Engineer: The target is the ASCH domain-containing protein from miscellaneous Crenarchaeota group-15 archaeon DG-45.

Target sequence: MGLIFKKEHIELVLLGVKTQTRRRHKHRLKAGRIYDVKTSWTHRTGHKILITKVYTQRLRDITPEEAAKEGNYTIGEFVYVWMRINGEWNPNEFVVVYEFKVVTQPAHPVRLKGFLW

Starting binder: MTEKEYFFKKMPKILKEYGKYFTDEDYKEIFREPISQSRKGFKRFRRKARKVLKEKGISTANI

Backbone model:
């Protein structure tokens, strides 16, 4: 179980730049649990995220800080990206916000040359 | 060119060039109402953006 991201957003998620995603319908994801980063229904990237917060929000109430968490966007950039993905801008609709962080094993185990090194 | 393609060709150009002049309150006003992915939707976005720029004394001749 996990979240599907557009290719361009996966890089932002893995870099820790994107730490929120807004979805039009509630997924079965709960705060405090770890889920897959996916590219499709059938493809898991092998990367995982910890959901840290789940809340609902009227779409127009997105703040500048929240737009930054969506992918380092201004509000205007977020609206543009939202429309690219979802086909419209309906500011009065409610969305579910998933806040998360990447669950990372160290990209390299800490290996000083003198130990394993 | 489809209505969607027209919209996504035109809108980011304005955001890239003029986005620096918009405060958070300006963005909230520009996007207060629904926007369709169409030539009509772009023209509504452009009209609202021009209004804000004119209120700030910024030329809208290139929009």
């Amino acid at each position: 179980m996990g979240l599907i991201f557009k290719k361009e957003h996966i890089e932002l998620v893995l870099l820790g730049v994107k730490t929120q995603t807004r979805r039009r319908h509630k997924h079965r994801l709960k705060a405090g649990r770890i889920y897959d980063v996916k590219t499709s229904w059938t493809h898991r990237t092998g990367h995982k995220i910890l959901i840290t917060k789940v809340y609902t929000q009227r779409l127009r109430d997105i703040t500048p800080e929240e737009a930054a968490k969506e992918g380092n966007y201004t509000i205007g950039e977020f609206v543009y990206v939202w429309m690219r993905i979802n086909g419209e801008w309906n500011p009065n609709e409610f969305v579910v916000v998933y806040e998360f962080k990447v669950v990372t094993q160290p990209a390299h185990p800490v290996r000083l040359k003198g130990f394993l090194w | 060119m489809t209505e969607k393609e027209y919209f996504f060709k035109k809108m980011p150009k304005i955001l890239k060039e003029y986005g620096k002049y918009f405060t958070d309150e300006d963005y909230k006003e520009i996007f207060r109402e629904p926007i369709s992915q169409s030539r009509k939707g772009f023209k509504r976005f452009r009209r609202k953006a021009r209004k804000v720029l004119k209120e700030k004394g910024i030329s809208t001749a290139n929009i």

Analyst: All structures and binding outcomes here are computational predictions, and none has been measured.

Engineer: Do the binder substitutions Asp24Thr, Phe31Asp and Glu33Asn together help or hurt?

Analyst: They are predicted to hurt badly, so the starting binder remains our reference. Its Phe31 lies against target Gly76, Val79 and Trp89, whereas the variant cannot be placed reliably. A carboxylate probably suits that hydrophobic patch poorly, though the other substitutions may contribute.

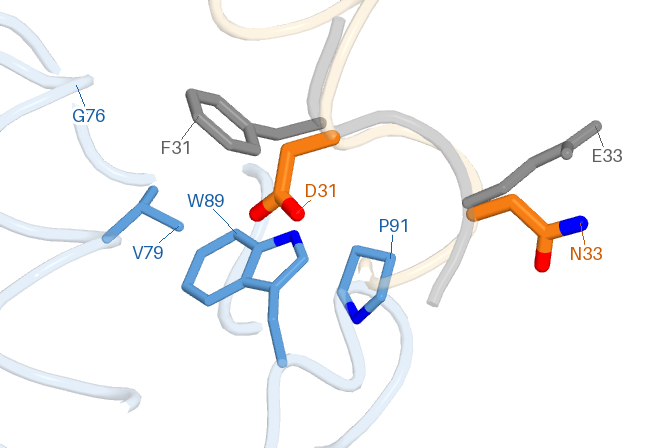
Phe31Asp and Glu33Asn are overlaid on the earlier pose near target Val79, Trp89 and Pro91, with old side chains gray, new ones orange and target residues blue. Only one of the repeated predictions is pictured each time, with dashes for its possible hydrogen bonds; a bond that most other predictions lack is treated as absent in the text.

Engineer: Is a variant with Pro12Phe, Asp24Leu and Tyr27Val an improvement on the reference?

Analyst: No, a large predicted step backward. In the reference, Pro12 meets target Tyr80, Asp24 meets target Pro64, and Tyr27 covers target Ile75 and Gly76. The variant has no dependable pose, and no single substitution can be blamed.

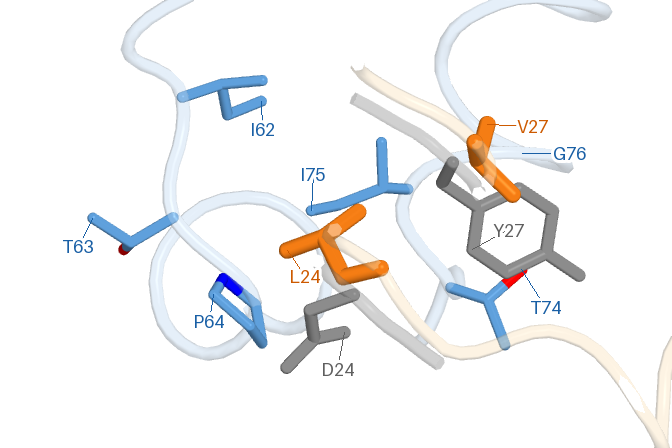
Tyr27Val and Asp24Leu are overlaid on the earlier pose near target Pro64, Ile75 and Gly76.

Engineer: Assume Lys28Tyr is introduced. Is binding predicted to drop?

Analyst: No, it's predicted to rise sharply, making this the reference. Lys28, in the binder's second helix, has no stable partner. Tyrosine rests against target Ile75 and hydrogen-bonds to the backbone of target Ile62, so its combination of ring and hydroxyl likely explains the gain.

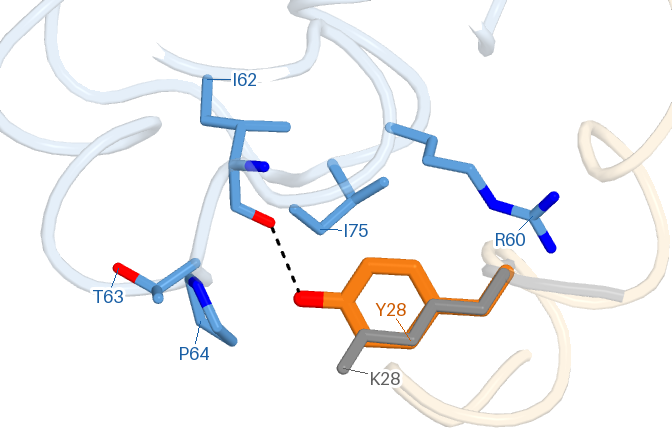
Lys28Tyr is shown with target Ile62, Pro64 and Ile75.

Engineer: Does Gln37Tyr improve recognition of the target?

Analyst: No, predicted recognition is about the same, and the reference stands. This binder loop residue trades hydrogen bonds to the backbone of target Met83 and Gly87 for broader packing across Met83, Arg84 and Gly87. The loss and gain may cancel.

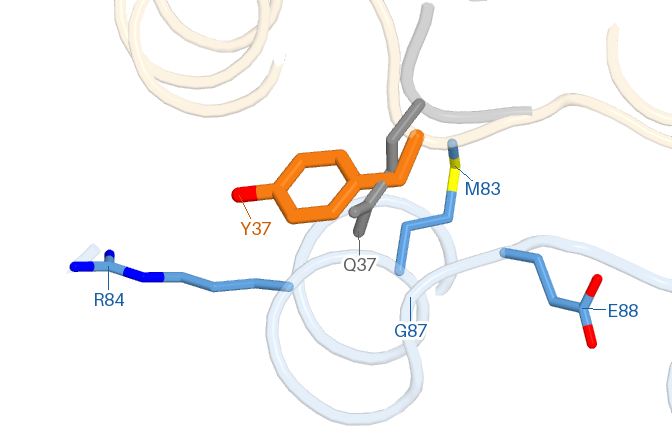
Gln37Tyr is shown with target Met83, Arg84 and Gly87.

Engineer: Would you expect Val52Ile to help the binder engage?

Analyst: No, modelled engagement seems unaffected, so valine stays. Neither side chain at this position in the binder's third helix makes lasting contact with the target.

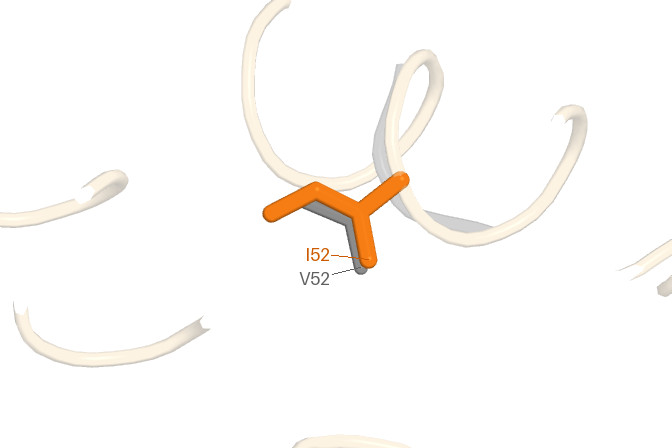
Val52Ile is shown with no target residue nearby.

Engineer: Does Pro12Ile help or hurt?

Analyst: It hurts predicted binding greatly and is dropped. Isoleucine, in the binder's first helix, still meets target Tyr80, but binder Phe7 and Ile35 both lose target Met83. Replacing the compact proline with a branched side chain may alter how the binder sits.

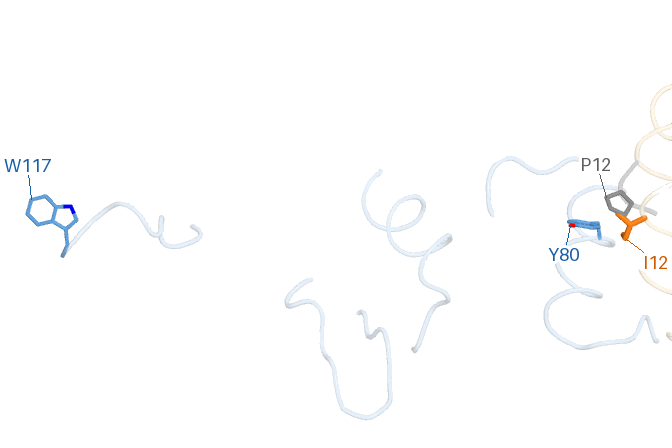
Pro12Ile is shown with target Tyr80 and Trp117.

Engineer: Is Met11Thr predicted to improve on the reference?

Analyst: No, it's a step backward, so methionine stays. Met11 reaches from the binder's first helix to target Met83, while threonine only grazes target Tyr80. A short, polar side chain probably fills this hydrophobic space less well, and threonine also favors helices less.

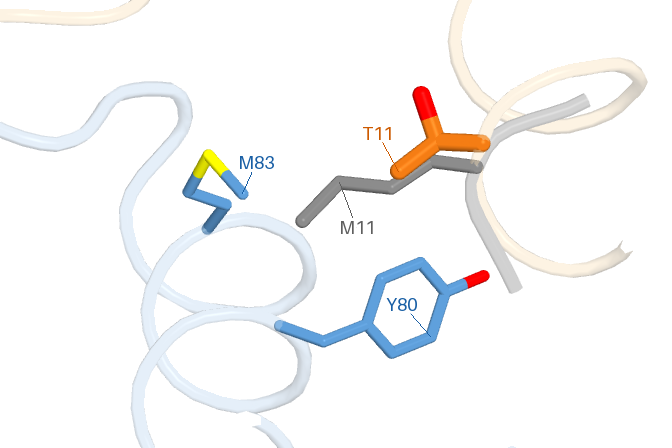
Met11Thr is shown with target Tyr80 and Met83.

Engineer: Suppose Asp24Glu, Arg32Phe and Pro34Leu go in together. Does binding drop?

Analyst: Yes, it's predicted to drop steeply, and none is kept. In the reference, Asp24 touches target Pro64, while the binder's loop sets Pro34 against target Pro91, which binder Arg32 just brushes. The variant's placement is too uncertain for contacts to explain the loss.

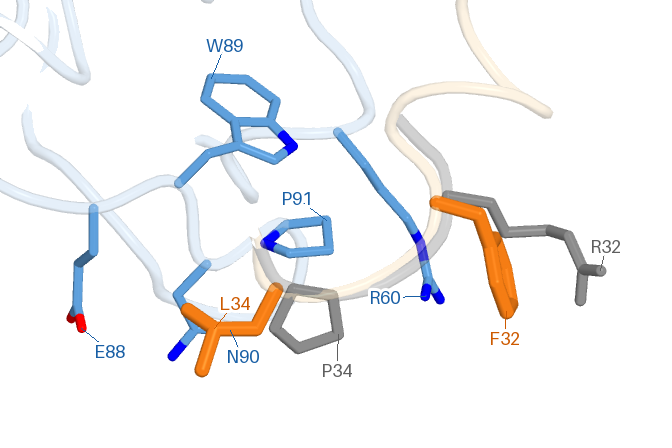
Pro34Leu and Arg32Phe are shown with target Arg60, Trp89 and Pro91.

Engineer: Does Tyr27Trp confer better recognition?

Analyst: Yes, computed recognition improves, and this becomes the reference. Both rings extend from the binder's second helix over target Ile75 and Gly76. Glycine leaves the target's helical backbone exposed, and the broader indole may cover that surface more fully.

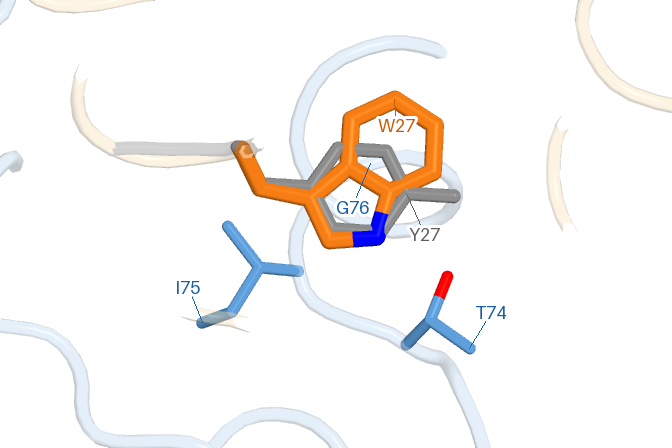
Tyr27Trp is shown with target Thr74, Ile75 and Gly76.

Engineer: Would you expect Lys13Arg to aid engagement?

Analyst: No, predicted engagement is about level, and lysine stays. The substitution preserves a positive charge on the binder's first helix, and neither residue has a steady target partner.

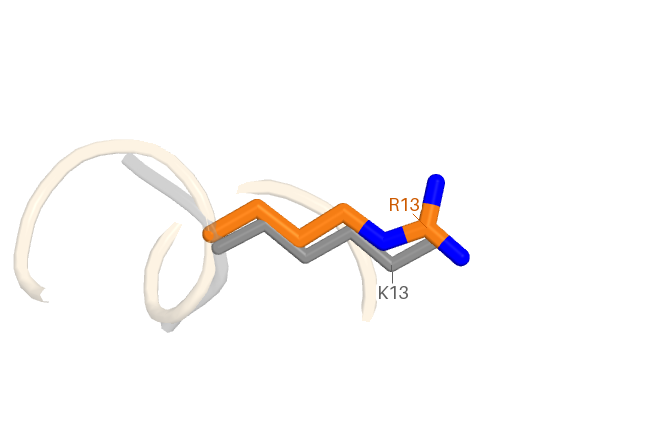
Lys13Arg is shown with no target residue in range.

Engineer: Does Phe31Leu help or hurt?

Analyst: It's predicted to hurt severely, so phenylalanine remains. In the binder's second helix, leucine retains contact with target Val79 and the backbone hydrogen bond to target Trp89, but loses the packing against that tryptophan. Hydrophobicity alone seems insufficient without the ring. Binder Arg32 also comes near target Arg60, possibly adding repulsion.

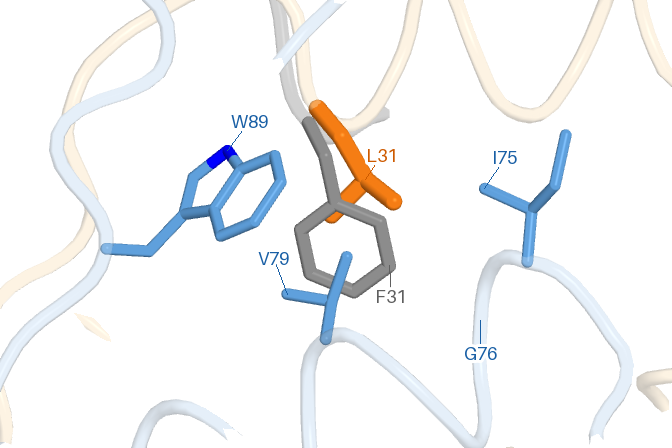
Phe31Leu is shown with target Gly76, Val79 and Trp89.

Engineer: Assume Trp27Ser is introduced. Is binding expected to fall?

Analyst: Yes, it's predicted to fall a long way, and tryptophan stays. Serine still touches target Ile75 but leaves Gly76 uncovered. The order of serine, tyrosine and tryptophan suggests that this binder position rewards a larger flat surface.

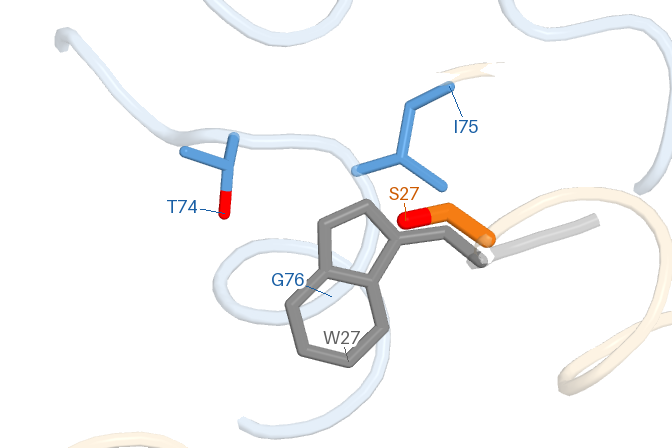
Trp27Ser is shown with target Thr74, Ile75 and Gly76.

Engineer: Do Phe7Glu, Tyr28Ala and Glu33Ile improve recognition?

Analyst: No, predicted recognition worsens greatly, and the reference holds. Binder position 7 loses target Met83, and alanine gives up Tyr28's contacts with target Ile62 and Ile75. Binder position 33 skims target Trp89 and Pro91 either way. Both missing rings plausibly matter, but this round cannot separate them.

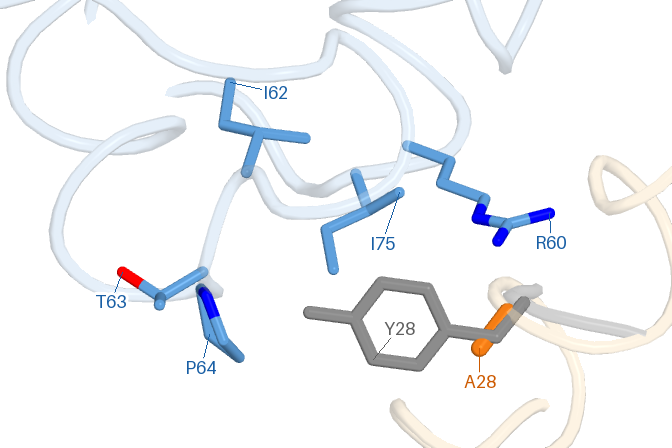
Tyr28Ala is shown with target Ile62, Pro64 and Ile75.

Engineer: Would Phe7Asn, Leu15Phe and Pro34His help the binder engage?

Analyst: No, they are expected to hinder it strongly and are discarded. Binder position 7 exchanges target Met83 for a glancing touch on Tyr80. Binder position 15 leaves target Tyr80 and only brushes Thr74, Gly76 and Glu77. Histidine replaces proline's contact on target Pro91 with packing on Asn90 and a hydrogen bond to Glu88. Binder Ile35 also stops packing against target Trp89, suggesting a shifted interface whose new contacts don't repay the losses.

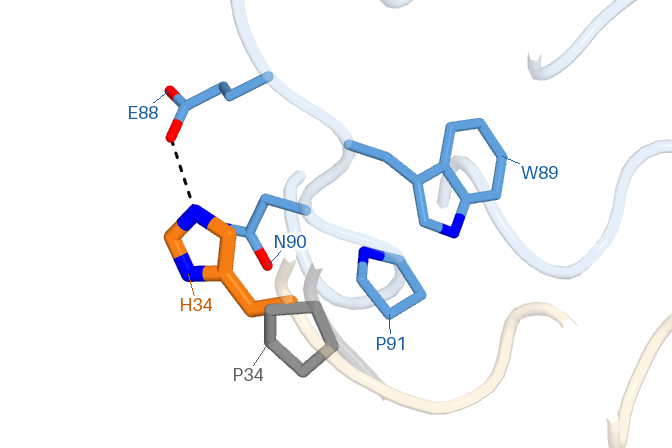
Pro34His is shown with target Glu88, Asn90 and Pro91.

Engineer: Is the variant with Glu33Asp, Gln37Pro and Arg46Lys an improvement on the reference?

Analyst: Yes, a predicted improvement, and all three carry forward. Pro37 nestles against target Met83 and Gly87, giving up glutamine's hydrogen bonds. Binder position 33 remains marginal, and 46 stays off the interface. Binder Phe8 gains a backbone hydrogen bond to target Tyr80 and binder Leu15 reaches target Gly76, while binder Met11 leaves target Met83. Proline may stiffen the loop favorably, but its effect isn't isolated.

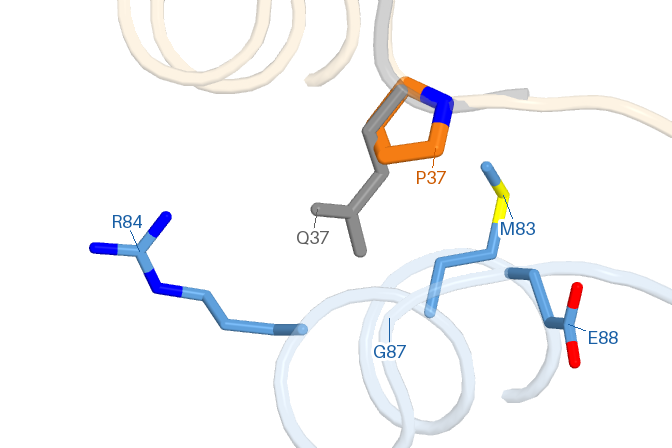
Gln37Pro is shown with target Met83, Arg84 and Gly87.

Engineer: Suppose Lys10Glu is introduced. Does binding drop?

Analyst: No, it's predicted to stay level, and the reference is unchanged. Neither residue at this first-helix position holds onto the target, which may be why reversing the charge matters little. Binder Leu15 loses target Gly76 without evident cost.

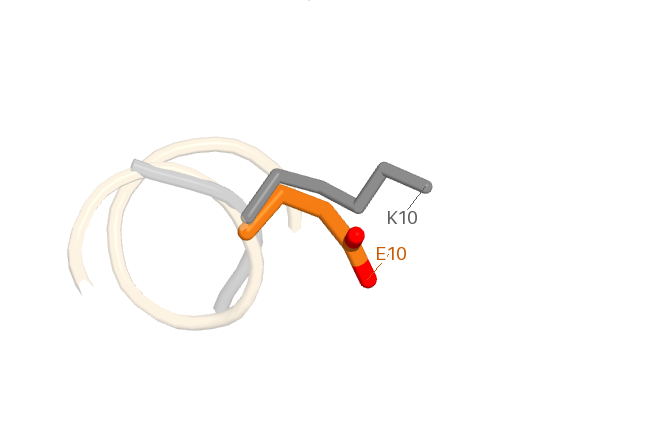
Lys10Glu is shown with no target residue close by.

Engineer: Do Phe7Gln, Phe31Leu and Arg32Tyr confer better recognition?

Analyst: No, modelled recognition is far worse, and none is adopted. Binder position 7 loses target Met83, and position 31 no longer packs against target Gly76 or Trp89, although Tyr32 gains contact with target Arg60. Phe31Leu is damaging alone, so it probably contributes here.

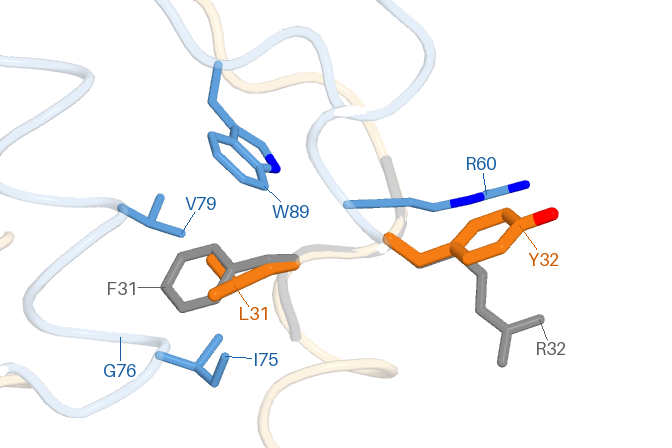
Phe31Leu and Arg32Tyr are shown with target Arg60, Val79 and Trp89.

Engineer: Which design comes out best overall?

Analyst: The one carrying Tyr27Trp, Lys28Tyr, Glu33Asp, Gln37Pro and Arg46Lys. It is predicted to bind far better than the start, with a confidently modelled interface.

Final binder: MTEKEYFFKKMPKILKEYGKYFTDEDWYEIFRDPISPSRKGFKRFKRKARKVLKEKGISTANI

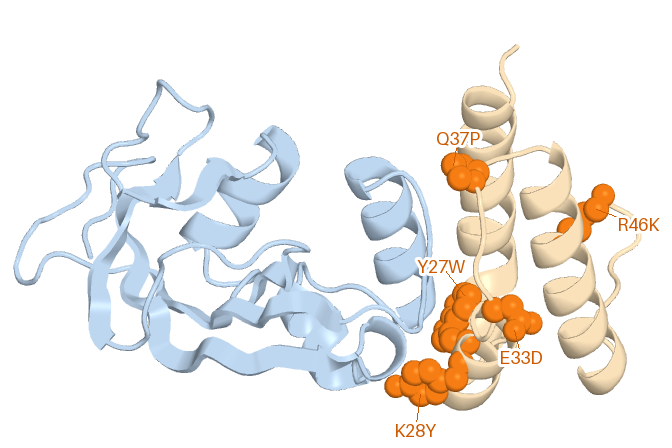
The whole final complex shows the target in pale blue, the binder in pale orange and the substituted side chains as orange spheres.

Engineer: What does this target want from a binder?

Analyst: The predictions favor aromatics on the binder's second helix: tryptophan at 27 over target Ile75 and Gly76, tyrosine at 28 reaching the backbone of target Ile62, and phenylalanine at 31 against target Val79 and Trp89. On the first helix, they favor nonpolar Phe7, Phe8, Met11, Pro12 and Leu15 around target Tyr80 and Met83. In the loop, binder Pro34, Ile35 and Pro37 meet target Pro91, Trp89 and Gly87 respectively. Support for binder Phe8 and Ile35 comes only from contacts, and positions 7, 15 and 34 change only in combinations, as does Asp24 beside target Pro64.

The predictions disfavor small or nonaromatic replacements at binder positions 27 and 31, threonine at 11 and isoleucine at 12. Every combination putting a polar residue at 7 also fares poorly. Substitutions away from the interface, at 10, 13 and 52, make little predicted difference.